How does a small protein grip a surface where greasy side chains sit beside polar and charged ones? It must cover the first kind without stranding the second, which need hydrogen-bond partners once water is pushed aside. That is the problem facing a 64-residue minibinder on muconolactone delta-isomerase from Chitinophagaceae. All structures and binding effects here are computed predictions, not experimental findings.

The target sequence: MKKFQAVIHFTMDDSFMNLIPSHRTYINYLINKKIVDSYAVSMESRTVWITINAESKTEADKYLAKSPLYRYWSYHIEELVVYDGQLFRLPTVQYN

The starting binder: MTKEEYKKKLLELALYYLMSIQGSPSSKRYKEELEEFLKENGIEFKIDDDDPKSVLDPLASALQ

Predicted starting complex, target first:
Amino acid sequence: MKKFQAVIHFTMDDSFMNLIPSHRTYINYLINKKIVDSYAVSMESRTVWITINAESKTEADKYLAKSPLYRYWSYHIEELVVYDGQLFRLPTVQYN
Amino acid sequence: MTKEEYKKKLLELALYYLMSIQGSPSSKRYKEELEEFLKENGIEFKIDDDDPKSVLDPLASALQ
Repeated sequence: MKKFQAVIHFTMDDSFMNLIPSHRTYINYLINKKIVDSYAVSMESRTVWITINAESKTEADKYLAKSPLYRYWSYHIEELVVYDGQLFRLPTVQYN
Repeated sequence: MTKEEYKKKLLELALYYLMSIQGSPSSKRYKEELEEFLKENGIEFKIDDDDPKSVLDPLASALQ
């Protein structure tokens, strides 16, 4: 199992707004299945960052292609060799 | 605030709420901000977490 970072730029139209609730349900499903580790959105550049657990870029791409918003997306996927953050830190334990 | 500023802010908050993950800190933040914004503008609207698309109703009203 590897980690992949999707970097997604999106466009919007009137239909986009009506599709977001379905997309929200799909992303929630992927998070619950531990397929997606993180999901972030910035409106400065209309960008979505999604971190995906998959065996390959092809598999990660298949997950993205199933989103109701897929036709609004232009994206690339990079393999991550390091993925760290505060949510993965545990309190320091002293053994001495 | 102008009608255009009102529409823009309402669209922004509804969009951010809908783009957030259900039950997340972002979802809670934008739910509260959207409810407060509507209240400040004379509209009592309570977001139903079980029907999130209903936030499109006040938005549709404002855009008409």

Mutations are always in the binder, and each design is compared with the baseline, the best design so far. Our first baseline, the starting binder, cannot be placed reliably on the target.

## Position 15

Is predicted binding impaired by L15Y, in helix 1? Yes, impaired. Tyrosine is bulkier and more polar than leucine, but neither version has a trustworthy pose, so contacts cannot explain the loss. Leucine stays.

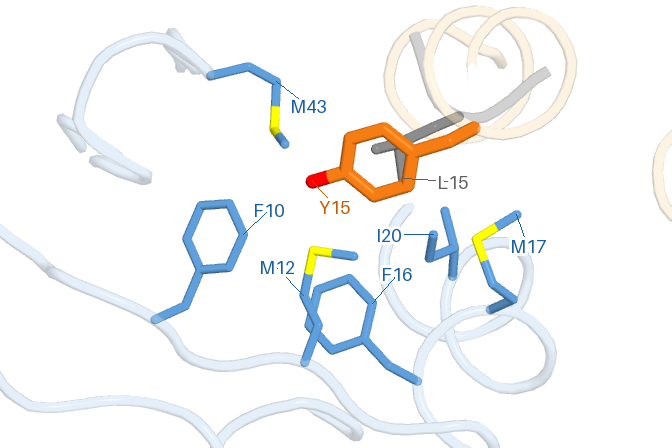
L15Y near target F10, M12, F16, M17, I20 and M43, with the old side chain gray, the new one orange and target residues blue. Here and below, any dashes link polar atoms that lie close in one sampled model; the description keeps to bonds found in a majority of the models.

## Positions 20 and 52

Is S20V/P52W predicted to improve on the baseline? No, it is a step backward. A loop serine loses its hydroxyl, and a helix 3 proline becomes a large aromatic residue. The binder still finds no definite placement, leaving the cause unknown, and we keep neither.

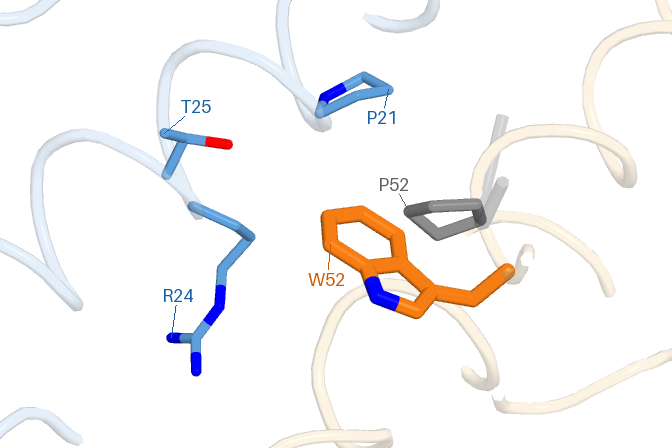
P52W with target P21, R24 and T25.

## Position 17

What verdict would you give Y17W, in helix 1? Favourable; predicted binding goes up. A credible pose emerges, with binder W17 lying against target R24 and making a backbone hydrogen bond to it. Aromatic rings generally pair well with arginine, but without an earlier pose we cannot say what tyrosine lacked. Y17W joins the baseline.

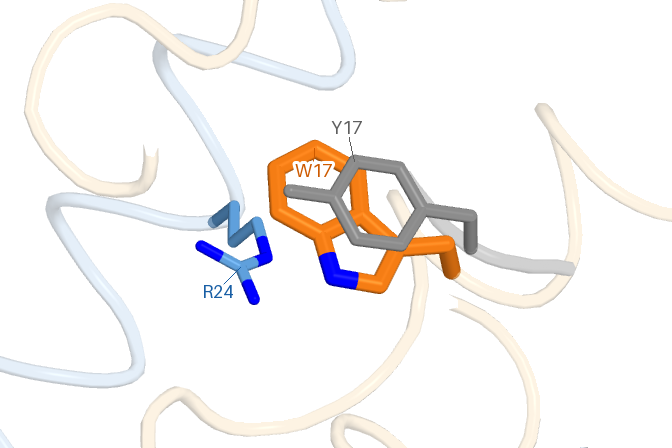
Y17W beside target R24.

## Positions 19 and 22

Where does M19F/Q22P stand relative to the baseline? Ahead in predicted binding, and both mutations are kept. In helix 1, methionine touches target V41 and M43, whereas phenylalanine meets target F10, F16 and V41 and makes a backbone hydrogen bond to Y39. A ring plausibly suits this aromatic patch.

In the loop, proline trades glutamine's backbone hydrogen bond to target N28 for packing against R24 and N28, and binder I21 also reaches that asparagine. Either mutation could supply the gain.

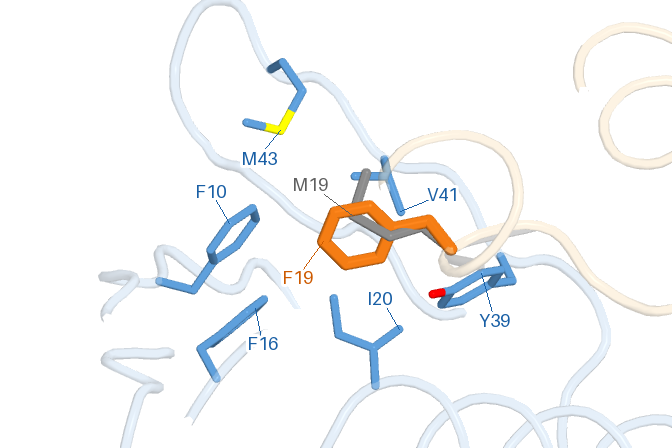
M19F among target F10, F16, I20, Y39, V41 and M43.

## Positions 19 and 56

Does F19Y/L56I impair modelled binding? Yes, so the baseline holds. Tyrosine retains phenylalanine's partners and adds target H23, V48 and L69. In helix 3, leucine only grazes target M17 and N18, while isoleucine rests on N18 and P21. Binder D49 even gains a salt bridge and backbone hydrogen bond to target R24. Perhaps burying tyrosine's hydroxyl costs more than these contacts repay, though isoleucine may also be responsible.

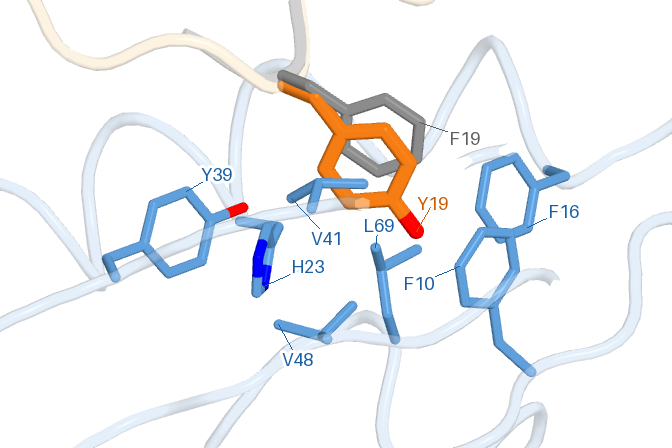
F19Y among target F10, F16, H23, Y39, V41, V48 and L69.

## Positions 19 and 53

Should we expect an improvement from F19L/K53H? No, the prediction is a step backward, and both are dropped. Leucine keeps the backbone hydrogen bond to target Y39 but exchanges F10, F16 and V41 for I20. Histidine, in helix 3, adds target N18 to lysine's contact with P21. Leaving the aromatic patch is the likelier cause, although it is not tested alone.

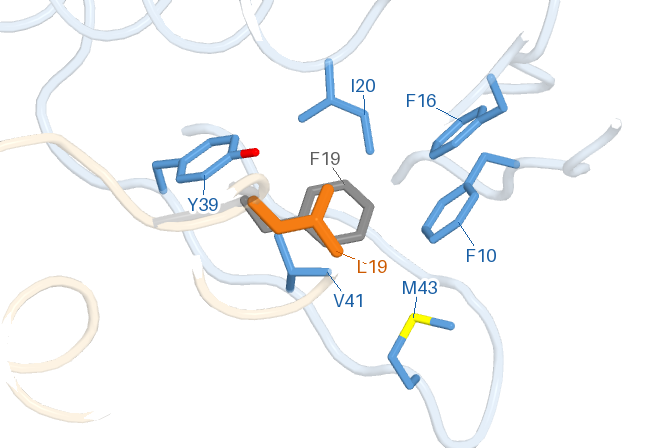
F19L with target F10, F16, I20, Y39, V41 and M43.

## Positions 18 and 53

What is your verdict on L18F/K53F? Unfavourable; computed binding goes down. The ring at 18, in helix 1, adds target M17 to leucine's I20 and P21, and the ring at 53 adds target S22 to P21. Binder D49 again pairs with target R24. These extra contacts do not explain the decline, and the baseline is unchanged.

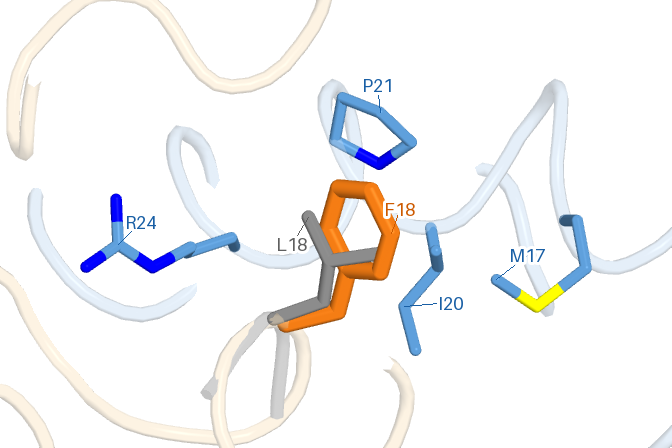
L18F against target M17, I20, P21 and R24.

## Positions 16 and 18

Where would you place Y16L/L18F? About level with the baseline in predicted binding, so it is not adopted. Tyrosine at 16, in helix 1, leans on target M43, which the shorter leucine scarcely reaches. Meanwhile binder F18 picks up target M17, binder F19 picks up target M43, and binder W17 and D49 bond to target R24. Gains and losses may cancel.

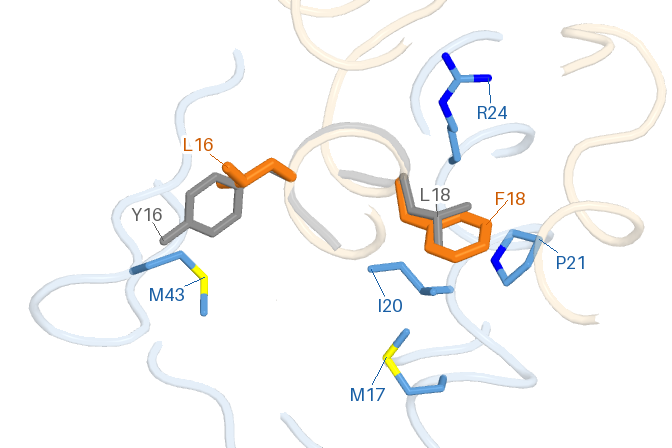
L18F and Y16L with target M17, I20, P21, R24 and M43.

## Positions 21 and 63

Is predicted binding impaired by I21V/L63T? Not at all; it is enhanced, and both carry forward. The smaller loop valine gives up target N28 but keeps the hydrophobic I27, I31 and Y39. Target R24 gains hydrogen bonds with binder S20 and the W17 backbone, plus a salt bridge with binder D49. Position 63, in helix 3, makes no lasting contact before or after. Valine may let the loop settle better, but threonine could contribute indirectly.

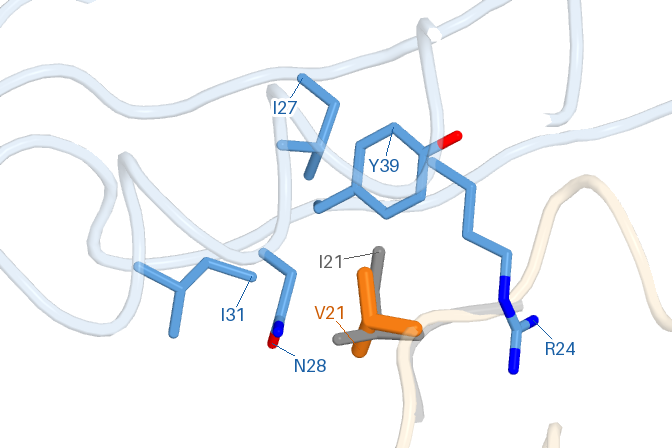
I21V among target R24, I27, N28, I31 and Y39.

## Positions 16 and 56

Is Y16L/L56V predicted to be an improvement? No, it is a long step backward, and we discard it. Valine sits against target M17, N18 and P21, where leucine made only glancing contact, but position 16 nearly lets go of target M43, which binder F19 now touches. Binder W17 and S20 lose hydrogen bonds to target R24, and binder L18 leaves target P21. This suggests a shift across the interface.

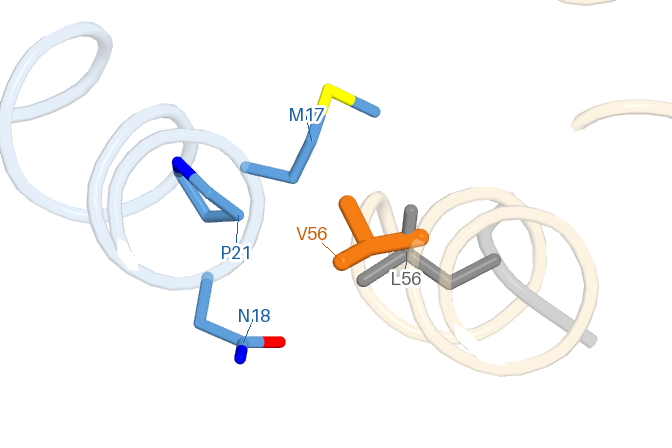
L56V beside target M17, N18 and P21.

## Positions 18 and 52

How would you judge L18F/P52V? Strongly unfavourable; predicted binding falls sharply. In the baseline, which we keep, binder L18 covers target I20 and P21, and binder P52 covers target P21 and R24. The mutant has no reliable placement. Since L18F is tolerated alongside Y16L, suspicion falls on losing the rigid proline, though that comparison uses an earlier baseline.

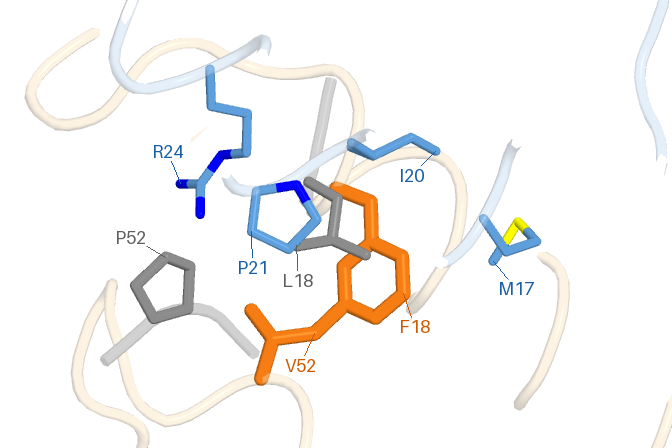
L18F and P52V with target M17, I20, P21 and R24.

## Position 17 again

Where does the reversal W17Y stand? Roughly level with the baseline in modelled binding, so tryptophan remains. Tyrosine keeps the packing and backbone hydrogen bond with target R24 and adds another hydrogen bond there, while binder P52 slips off target P21. Either ring apparently serves in this setting.

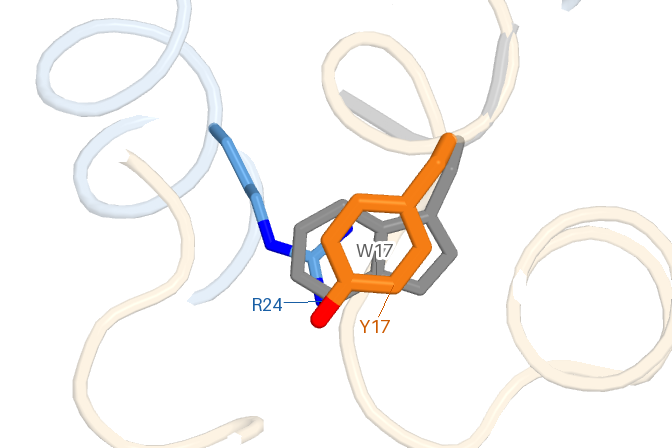
W17Y beside target R24.

## Positions 22 and 56

Does P22E/L56V impair predicted binding? Yes, severely, and neither is kept. Glutamate replaces proline's packing on target R24 and N28 with a backbone hydrogen bond to N28, while valine meets target P21. Binder F19 gains target M43, but binder L11, L18 and S20 lose links to target M17, P21 and R24, respectively. A looser loop could be responsible, yet both designs containing L56V fare badly.

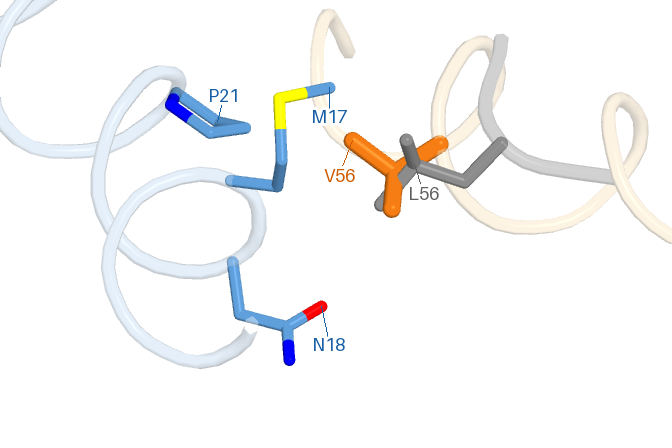
L56V near target M17, N18 and P21.

## Positions 19, 21 and 22

Would F19P/V21A/P22M improve on the baseline? No, it is predicted to be far worse and is set aside. The old side chains span the target's aromatic patch, its I27, I31 and Y39 surface, and its R24 and N28; their replacements yield no dependable pose. Proline may distort helix 1 and alanine may be too small, but we cannot separate the three effects.

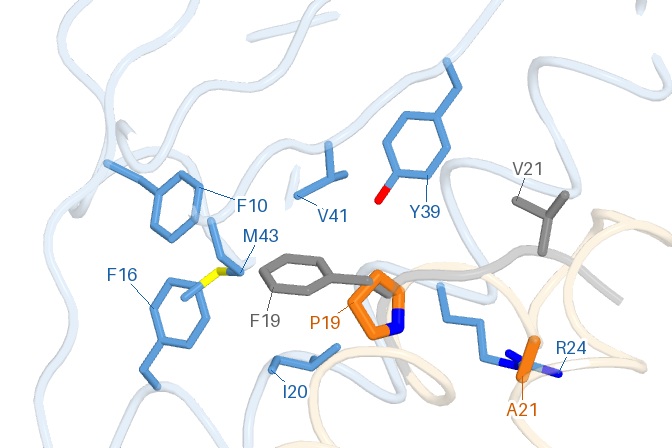
F19P and V21A, laid onto the earlier design's pose, with target F10, F16, I20, R24, Y39, V41 and M43.

## Position 59

What verdict does L59Y, in helix 3, deserve? Unfavourable; predicted binding goes down, and leucine stays. Neither residue touches the target steadily, yet binder F19 gains target I20 and binder L11 loses target M17. The effect is presumably indirect, perhaps through the binder's own packing.

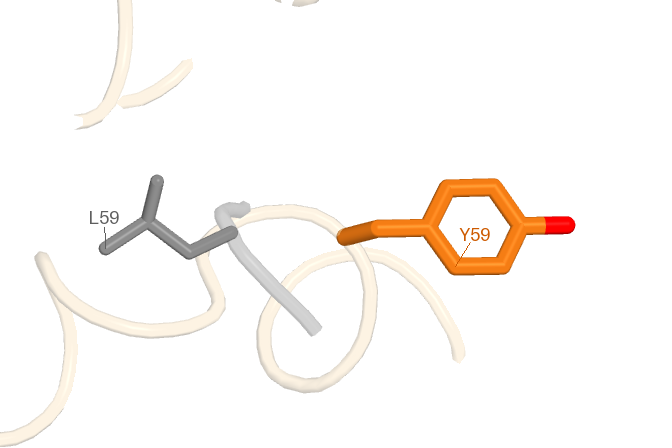
L59Y, with the old binder laid onto the new pose and no target residue close enough to draw.

## Position 11

Where does L11K, in helix 1, land against the baseline? Ahead in computed binding, and it carries forward. Both side chains touch target M17, so contacts do not explain the gain. Lysine's carbon chain may preserve the packing while its charged tip suits the surrounding water.

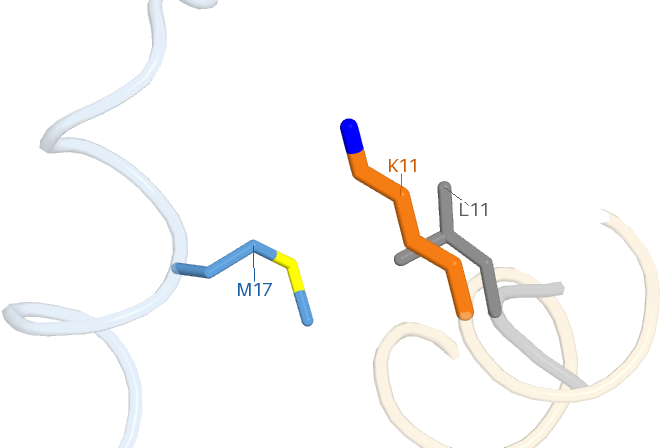
L11K beside target M17.

## Position 60

Is predicted binding impaired by A60K? No, it is essentially preserved. This helix 3 position has no persistent target contact with either residue, so the new charge probably has little to act on. Alanine stays.

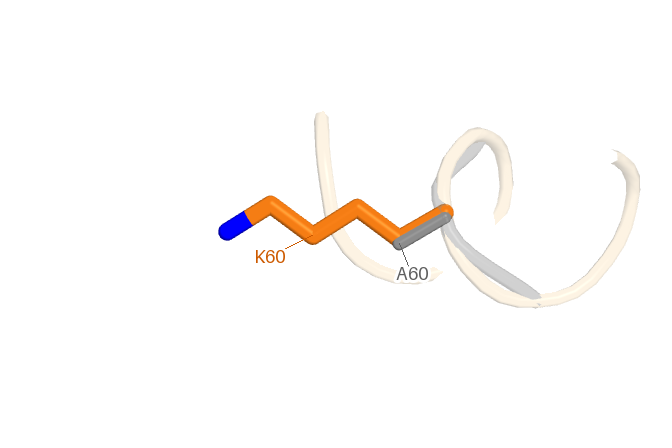
A60K, with no target residue close enough to draw.

## Positions 14, 17 and 58

Is A14S/W17Y/P58V predicted to beat the baseline? Yes, it is an improvement, and all three are kept. Serine, in helix 1, drops alanine's faint contact with target M17, and tyrosine again adds a hydrogen bond to target R24. Binder D49 gains a backbone hydrogen bond to that arginine as binder S20 loses a hydrogen bond to it, and binder L56 replaces L18 against target P21.

Position 58 makes no steady contact either way, though removing proline may ease helix 3. Because W17Y alone is about neutral, the gain probably needs at least one of its companions.

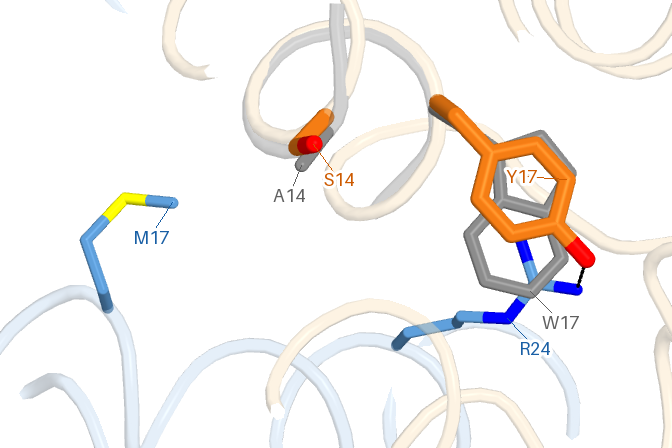
W17Y and A14S with target M17 and R24.

## What this target wants

The best design carries L11K/A14S/M19F/I21V/Q22P/P58V/L63T, with position 17 back at tyrosine. It has a confidently modelled interface and is predicted to bind far better than the start.

Its sequence: MTKEEYKKKLKELSLYYLFSVPGSPSSKRYKEELEEFLKENGIEFKIDDDDPKSVLDVLASATQ

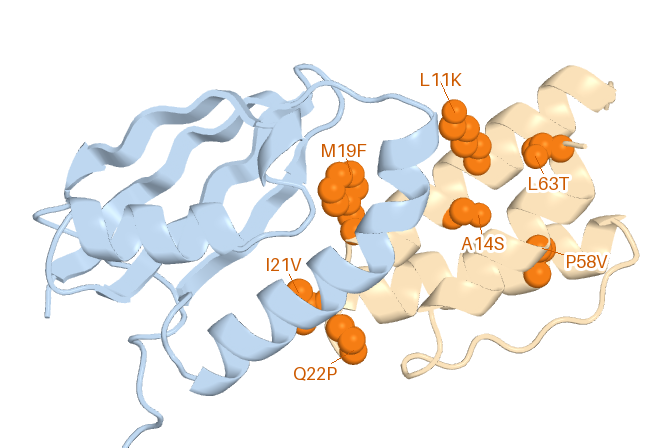
The final complex, with the target pale blue, the binder pale orange and side chains that differ from the start as orange spheres.

The predictions favour a hydrophobic face on helix 1, centred on phenylalanine at 19 against target F10, F16 and V41, with a backbone hydrogen bond to Y39. Around it, binder L15, Y16 and L18 cover target M12, M17, I20 and M43. In the following loop, they favour a compact valine at 21 against target N28, I31 and Y39, and proline at 22 against target R24 and N28.

Target R24 is the polar centre. The favoured arrangement gives it an aromatic ring at binder position 17, a salt bridge from binder D49, and backbone hydrogen bonds from positions 17, 20 and 49. Binder P52 and L56 close over nearby target P21.

The predictions discourage tyrosine at 15 or 59. Designs replacing binder F19, S20, P22, P52 or L56 also fall behind, although each carries more than one mutation. Extra contacts alone do not reliably raise predicted binding, so avoid adding bulk merely to touch more of the target.